# Substitutions in an antibody Fv against a PASTA domain-containing protein

The target was a PASTA domain-containing protein from Micromonosporaceae, possibly just one domain of it.

Target sequence: MTTTKAAAAPAKVVVPNGVGLDYQSAQDLWRAAGLHVAPATDATGAHRLPLVDANWVVVSQDLKAGTKVAADSFITATVKKYSDS

Starting Fv: VH: DVQLQESGPSLVKPSQTLSLTCSVTGDSVKRRYWSWIRKFPGNRLEYMGYVSWNGDTYYNPSLKSRISITRDTSKNQYYLDLNSVTTEDTATYYCANRRLDYWGQGTLVTVSA VL: DIVLTQSPATLSVTPGNSVSLSCRASQSIYKALHWYQQKSHESPRLLIKFASKLESGIPSRFSGSGSGTDFTLSINSVETEDFGMYFCQQPLLMPYTFGGGTKLEIK

A model of the two together, with the target as the first chain:
């Protein structure tokens, strides 16, 4: 007897809206939907790395919220510190 | 420590504009996203919209074009204007941050002739 | 909009007993569900993030479970300060939406 896994799951997940969240909360939300999170882009161009993700805010995301993407997709945030102007 | 406080009239007549102020302390209106939420009699909560760090807005489509959310960064305040109100707009209005973990105390606004 | 349906509408319990509250979503929201408590004359208080992550300062008698469309808030050994309204909320998509609430009251 062969057992099969359940039928292949749909390859798509709905992209959550992380814009406006602190970067930690946005990552938690994207991961909750099954997305992988790529390294963030610094909105100021200074190429800083977020050390405390909660101190950064997501200003844009490279996958549009509400669209369906493959379940293993990477999402990249553009972020800035709350203290940036 | 972030604190939010709603202020404005408790009574508004139908067809007028409901205008509320949220005063923010412990953080800057310029730096974050800020929301308005309302709770109707009967405990139904409705997310109304937000204003962003750069002034961009999101409005719940259920409010159509009646809603405006604006800010004054020099006063560290943001505002709700709801046009053409009816008695169905009677609710407790809350200001809150984007992820809804800091809320104001709420202010009851009654819409009645 | 994503509709959240809470049941039961009212739940009567004797302090010391345990309860479970249900929230169902009209579509999969994965684990993107938060739970709030609101007592009379207070603003909502965040209890649980992402179905099961207890918010800092919330007693460990609160727990959450579920994913997809079916979610549960559990309170072990209800205390008198736990009576009030409980709301679920989805943070997946705008507009944010809330369940209709469950009133937890003393039996």
């Amino acid at each position: 007897m062969t057992t099969t896994k359940a039928a292949a799951a749909p390859a798509k997940v709905v992209v959550p809206n992380g814009v406006g969240l602190d970067y930690q909360s946005a990552q938690d939300l994207w991961r909750a939907a099954g997305l992988h999170v790529a390294p963030a882009t610094d909105a100021t161009g200074a190429h800083r790395l977020p050390l405390v993700d909660a101190n950064w805010v997501v200003v844009s995301q490279d996958l549009k919220a509400g669209t369906k993407v493959a379940a293993d997709s990477f999402i990249t945030a553009t972020v800035k510190k709350y203290s940036d102007s | 420590d972030v604190q939010l406080q709603e202020s404005g009239p408790s009574l508004v007549k139908p067809s007028q504009t409901l205008s509320l102020t949220c005063s923010v302390t412990g953080d800057s209106v310029k730096r974050r996203y800020w929301s308005w939420i309302r709770k109707f009699p009967g405990n139904r909560l409705e997310y109304m919209g937000y204003v962003s760090w750069n002034g961009d807005t999101y409005y719940n489509p259920s409010l159509k074009s009646r809603i405006s959310i604006t800010r004054d960064t020099s006063k560290n305040q943001y505002y709700l204007d709801l046009n053409s109100v009816t008695t169905e707009d009677t609710a407790t209005y809350y200001c809150a941050n984007r992820r809804l973990d800091y809320w104001g105390q709420g202010t009851l606004v009654t819409v009645s002739a | 909009d994503i509709v959240l349906t809470q049941s039961p509408a009212t739940l009567s319990v004797t302090p010391g007993n345990s309860v479970s509250l249900s929230c169902r979503a009209s579509q999969s929201i994965y684990k993107a569900l938060h739970w709030y408590q609101q007592k009379s004359h207070e603003s909502p208080r965040l209890l649980i993030k992402f179905a099961s992550k207890l918010e800092s300062g919330i007693p460990s008698r609160f727990s959450g479970s579920g994913s997809g469309t079916d979610f549960t808030l559990s309170i072990n050994s209800v205390e008198t300060e736990d009576f009030g309204m409980y709301f679920c909320q989805q943070p997946l998509l705008m507009p944010y939406t809330f369940g209709g609430g469950t009133k937890l009251e003393i039996k």

Antibody residues carry the label VH or VL and are numbered sequentially along each chain, without a standard antibody scheme.

## The site

The site combined loops (including target Pro16, Asn17, Val19 to Asp22 and Tyr82), strands (including Val14, Val57 and Val59) and a helical face running from Ser25 to Ala33. Much of it was nonpolar, although Asp22 and Asp28 carried negative charge.

In the starting model, VH CDR-H1 and CDR-H2 covered the region around target Val57 and Tyr82, while CDR-H3 reached the stretch from Asn17 to Ser25. VL lay across the target helix and the segment from Val13 to Asn17.

All structures and outcomes here were computed rather than measured, with each substitution judged from its predicted interface. Each trial was compared with the working design, the best one found up to that point.

## Trial 1: VH Arg31Asp + VL Tyr30Arg

VH Arg31Asp + VL Tyr30Arg was predicted to destabilize the complex greatly and was dropped. VH Arg31 had rested against target Tyr82. VL Tyr30 had covered target Val13 and Ala33 while hydrogen bonding to the backbone of Val14.

The variant could not be placed reliably on the target. Either the charge reversal or the exchange of a ring for a charge beside nonpolar residues could have been responsible.

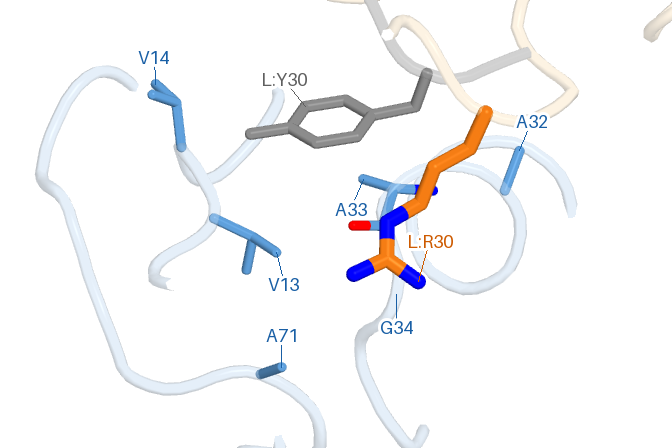
VL Tyr30Arg near target Val13, Val14 and Ala33, with the old side chain in gray, the new one in orange and target residues in blue. Only one of the repeated predictions is pictured each time, with dashes for its possible hydrogen bonds; the description keeps to bonds found in a majority of the models.

## Trial 2: VH Tyr33Ala + VH Trp53Glu

With VH Tyr33Ala + VH Trp53Glu, the modelled interaction got weaker, so the starting design stayed. VH Tyr33 had contacted target Gly20 and Val57, whereas alanine reached only Gly20. VH Trp53 had lain against target Val59 and Lys80, but glutamate met Val57 instead and formed no salt bridge with the lysine.

The backbone hydrogen bond between VL Leu92 and target Asn17 also disappeared. Removing so much aromatic surface probably loosened the fit beyond the substituted positions.

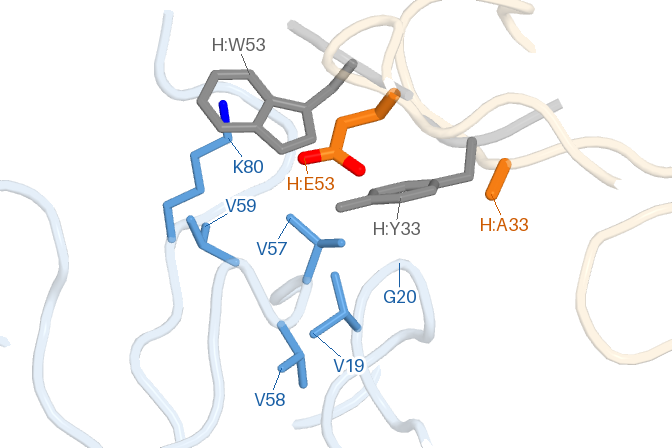
VH Tyr33Ala + VH Trp53Glu with target Gly20, Val57, Val59 and Lys80.

## Trial 3: VL Phe50Arg

VL Phe50Arg underperformed badly in silico and was not kept. This CDR-H3-adjacent part of the interface had the VL phenylalanine lying on the target helix, against Asp28, Leu29 and Ala32. Arginine might seem a natural partner for Asp28, but no dependable binding arrangement emerged. The helical face apparently suited a flat hydrophobic ring better than a flexible cation, which is costly to remove from water.

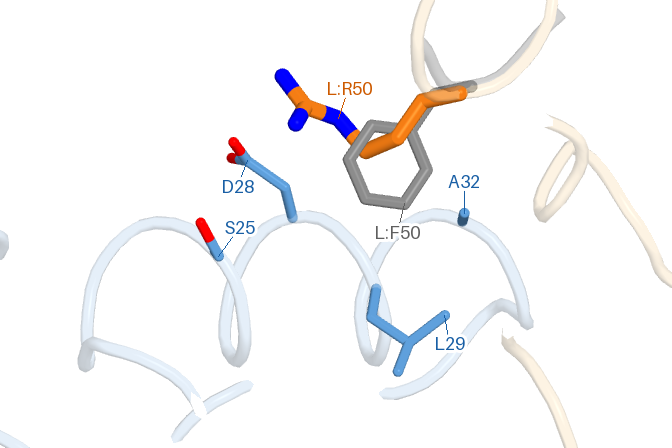
VL Phe50Arg, overlaid on the earlier pose, beside target Ser25, Asp28, Leu29 and Ala32.

## Trial 4: VH Arg98Gly + VH Arg99Gly

The modelled interaction got much weaker with VH Arg98Gly + VH Arg99Gly, and the pair was discarded. In CDR-H3, VH Arg98 had hydrogen bonded to the backbone of target Asn17 and Val19 and lain along Gly20 and Leu21. VH Arg99 had formed a salt bridge with target Asp22 and a hydrogen bond with Ser25.

Glycine can supply none of these side-chain contacts and also makes loops more flexible. Both effects may explain why the variant's position on the target was uncertain.

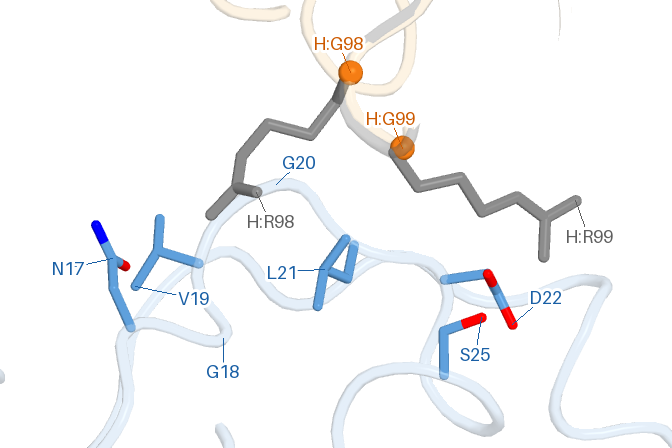
VH Arg98Gly + VH Arg99Gly, overlaid on the earlier pose, with target Asn17 to Asp22 and Ser25.

## Trial 5: VH Arg99Thr

VH Arg99Thr alone was predicted to destabilize the complex severely, leaving the working design unchanged. It removed the side chain that had engaged target Asp22 and Ser25, and the model found no convincing placement. Threonine is polar but short and branched at its beta carbon, so it may have lacked the reach or shape for this position.

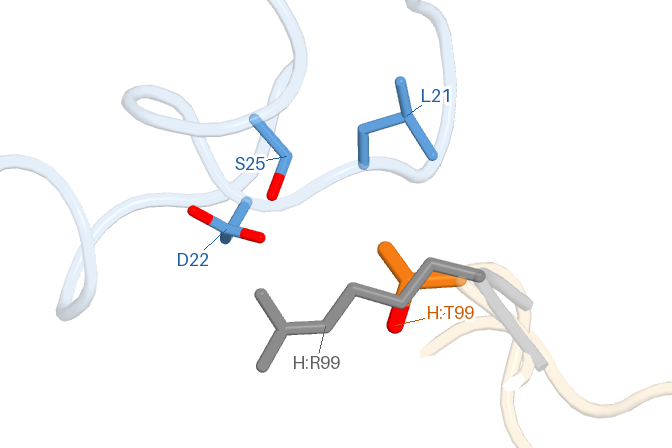
VH Arg99Thr near target Leu21, Asp22 and Ser25.

## Trial 6: VH Arg99Gln

VH Arg99Gln outperformed the starting design in silico and became the working design. The salt bridge to target Asp22 and the hydrogen bond to Ser25 gave way to a hydrogen bond with Asp22 and packing against Leu21.

A positive charge was therefore not required here in the model. The contrast with threonine suggested that a longer polar side chain, unbranched near the backbone, mattered more.

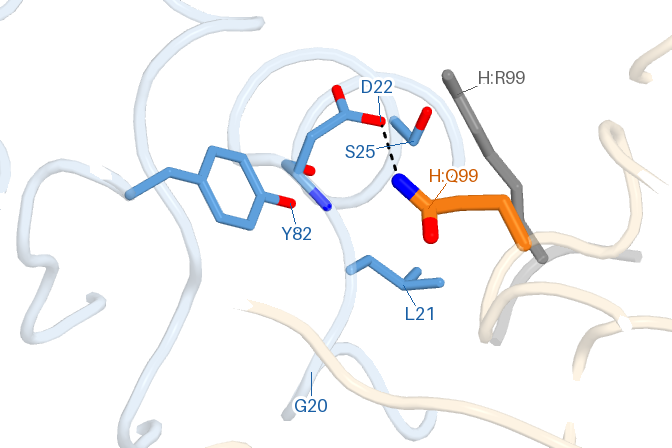
VH Arg99Gln with target Leu21, Asp22, Ser25 and Tyr82.

## Trial 7: VL Leu93Ile

VL Leu93Ile made the modelled interaction far weaker, and leucine was retained. Both isomers contacted target Val14 from CDR-L3, and VH Tyr33 even gained a contact with target Val19. The contacts did not explain the loss, although isoleucine's beta branch may have fitted the loop poorly.

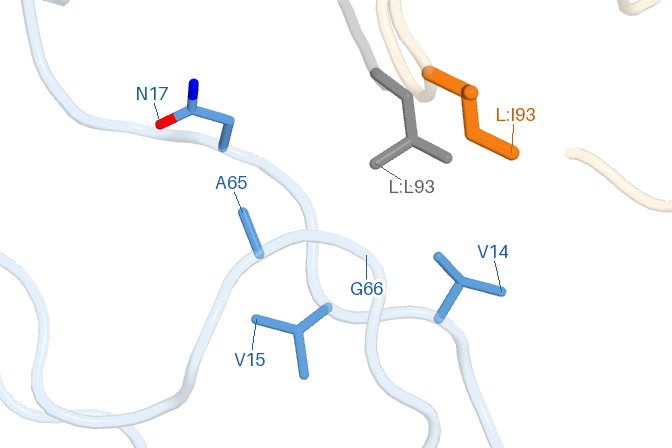
VL Leu93Ile among target Val14, Asn17, Ala65 and Gly66.

## Trial 8: VH Arg98Phe + VL Lys31Ile

VH Arg98Phe + VL Lys31Ile was predicted to stabilize the complex, and both substitutions were carried forward. VH Phe98 gave up arginine's hydrogen bonds to the target backbone and settled against Val19, Gly20 and Leu21. VL Ile31 packed against target Ala32, which lysine had only grazed.

Elsewhere, VH Tyr33 gained contact with target Val19, VL Phe50 reached target Ser25, and VL Tyr30 exchanged target Val13 for Ala32. VH Gln99 lost its contacts with target Leu21 and Asp22. Better hydrophobic coverage plausibly outweighed the lost hydrogen bonds, but neither substitution could be credited separately.

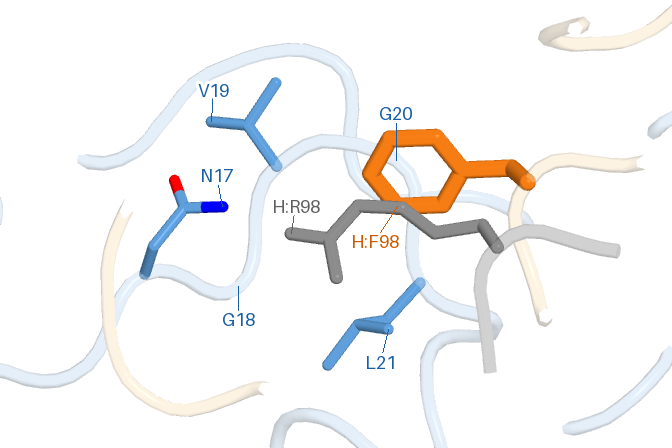
VH Arg98Phe beside target residues Asn17 to Leu21.

## Trial 9: VL Tyr30Asn

VL Tyr30Asn underperformed the working design by a wide margin in silico and was set aside. The tyrosine had hydrogen bonded to the backbone of target Val14 while covering Ala32 and Ala33. With asparagine, the docking became uncertain. Asparagine can donate a hydrogen bond, but it probably could not span strand and helix as the aromatic side chain had.

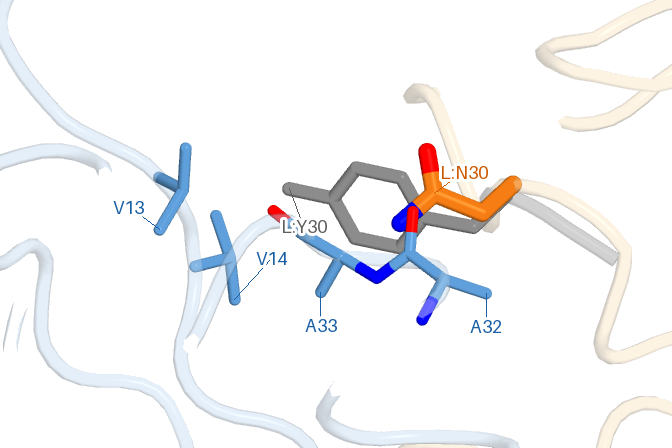
VL Tyr30Asn, overlaid on the earlier pose, with target Val13, Val14, Ala32 and Ala33.

## Trial 10: VL Phe50Lys + VL Leu93Gly

A large destabilization was predicted for VL Phe50Lys + VL Leu93Gly, so neither was adopted. In the working design, VL Phe50 now lay against target Ser25, and VL Leu93 against target Ala65 and Gly66. The variant gave no trustworthy model of the complex. Loss of nonpolar packing was a likely cause, and since each position had already proved sensitive alone, either could have contributed.

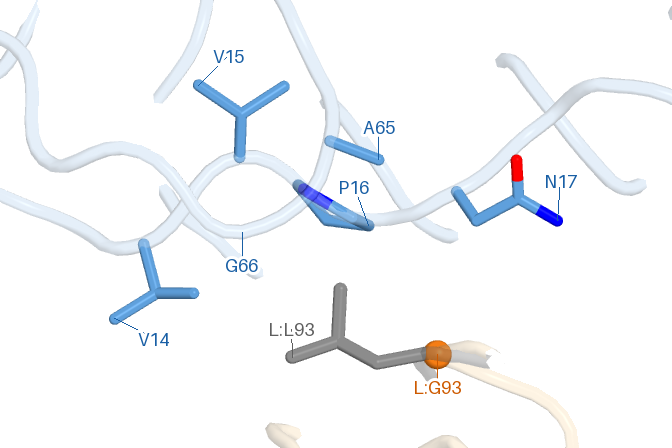
VL Leu93Gly, overlaid on the earlier pose, near target Val14, Ala65 and Gly66.

## Trial 11: VH Asp101Ala

The modelled interaction got stronger with VH Asp101Ala, which joined the working design. Neither residue at this CDR-H3 position touched the target consistently, and the only change noted elsewhere was that VH Arg31 lost contact with target Ser83. The contacts offered no explanation for the gain. An indirect effect on loop shape or local charge was possible.

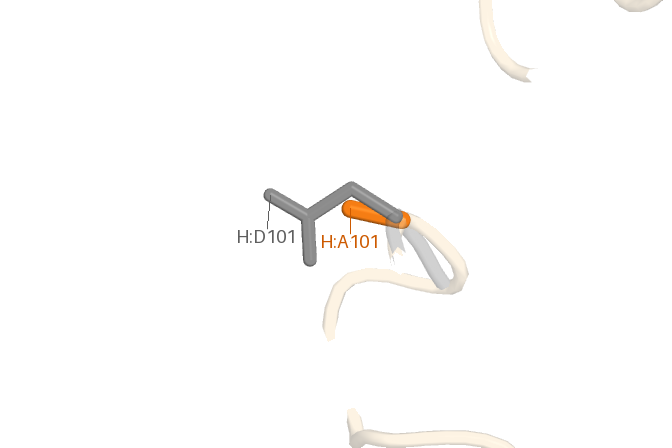
VH Asp101Ala, with no target residue close enough to be drawn.

## Trial 12: VH Tyr33Phe + VL Ile29Leu

VH Tyr33Phe + VL Ile29Leu outperformed the working design in silico and replaced it. VH Phe33 kept the ring's contacts with target Val19, Gly20 and Val57, suggesting that the hydroxyl was dispensable on this nonpolar patch. VL Ile29 had made no consistent target contact, whereas VL Leu29 just brushed the target's own Leu29. These small differences did not reveal which substitution mattered.

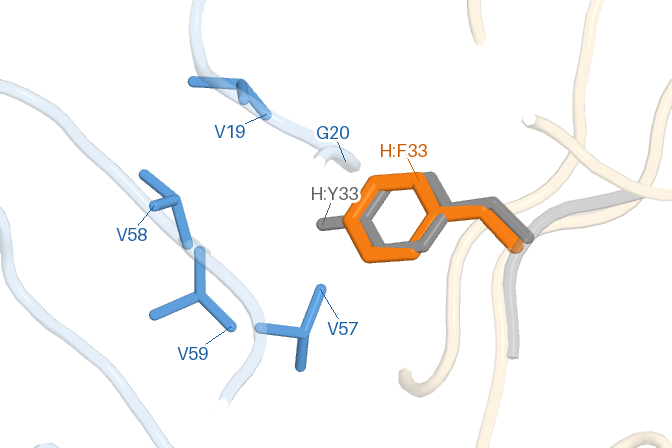
VH Tyr33Phe with target Val19, Gly20 and Val57.

## Trial 13: VL Leu29Ile + VL Leu92Ile

VL Leu29Ile + VL Leu92Ile was predicted to destabilize the complex strongly, and both leucines stayed. Reverting VL position 29 removed its faint contact with target Leu29, and VL Ala32 also lost its packing against that target residue. VL Ile92 preserved both the contact with target Pro16 and the backbone hydrogen bond with Asn17.

A shift of CDR-L1 on the helix may have contributed, but a cost of beta branching at VL position 92 could not be excluded.

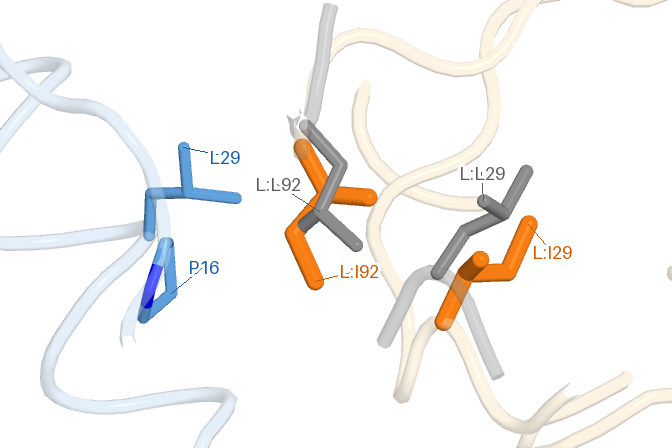
VL Leu29Ile + VL Leu92Ile with target Pro16 and Leu29.

## Trial 14: VH Phe33Val + VL Tyr96Ala

With VH Phe33Val + VL Tyr96Ala, the modelled interaction got far weaker, and the pair was rejected. VH Phe33 had covered target Val19, Gly20 and Val57, while VL Tyr96 had only skimmed target Asn17 and Leu21. The variant had no well-defined placement. Smaller side chains may have cost direct packing, support for the antibody loops, or both.

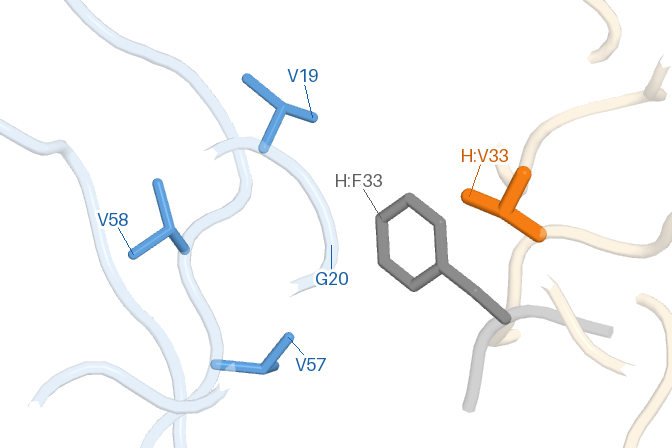
VH Phe33Val near target Val19, Gly20, Val57 and Val58.

## Trial 15: VL Ile31Met

VL Ile31Met greatly underperformed in silico, so isoleucine was kept. It had contacted target Ala32, whereas methionine extended to Asp28 and Leu29 as well. The wider contact did not account for the result. Methionine's flexibility or length may have made it a poorer fit against the helix.

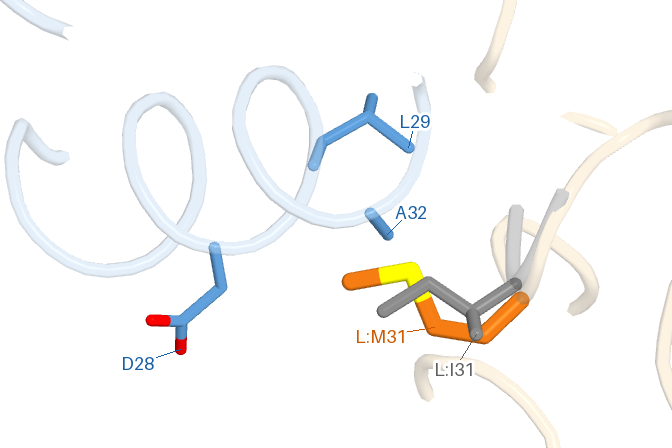
VL Ile31Met beside target Asp28, Leu29 and Ala32.

## The final design

The best design was the one from trial 12, which far outperformed the start in silico and had a confidently predicted interface. It carried VH Tyr33Phe + Arg98Phe + Arg99Gln + Asp101Ala and VL Ile29Leu + Lys31Ile.

Final Fv: VH: DVQLQESGPSLVKPSQTLSLTCSVTGDSVKRRFWSWIRKFPGNRLEYMGYVSWNGDTYYNPSLKSRISITRDTSKNQYYLDLNSVTTEDTATYYCANFQLAYWGQGTLVTVSA VL: DIVLTQSPATLSVTPGNSVSLSCRASQSLYIALHWYQQKSHESPRLLIKFASKLESGIPSRFSGSGSGTDFTLSINSVETEDFGMYFCQQPLLMPYTFGGGTKLEIK

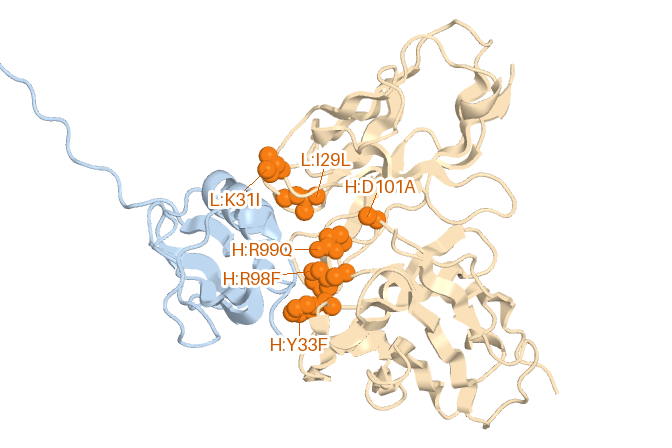
The whole final complex, with the target in pale blue, the Fv in pale orange and side chains that differ from the start as orange spheres.

## What this target wants from a binder

The predictions favored a largely hydrophobic interface rich in aromatic rings. In VH, Phe33 and Phe98 together covered target Val19 to Leu21 and Val57, Trp53 met target Val59 and Lys80, and Arg32 lay against target Tyr82. Glutamine was preferred at VH position 99 and alanine at 101, although neither ended up as a main contact.

In VL, the predictions favored Tyr30 to link the backbone of target Val14 with the helix, and Ile31 and Phe50 against the helix itself. VL Leu92 sat at target Pro16 and Asn17, and VL Leu93 at target Ala65 and Gly66. VL Lys53 supplied a salt bridge to target Asp28, though it was never varied.

The variants that fared poorly in the models suggest avoiding small or charged replacements for the interface rings, short residues at VH position 99, and methionine at VL position 31. The leucines at VL positions 29, 92 and 93 were best left in place, since even variants with isoleucine underperformed. Side-chain shape appeared to matter as much as hydrophobicity.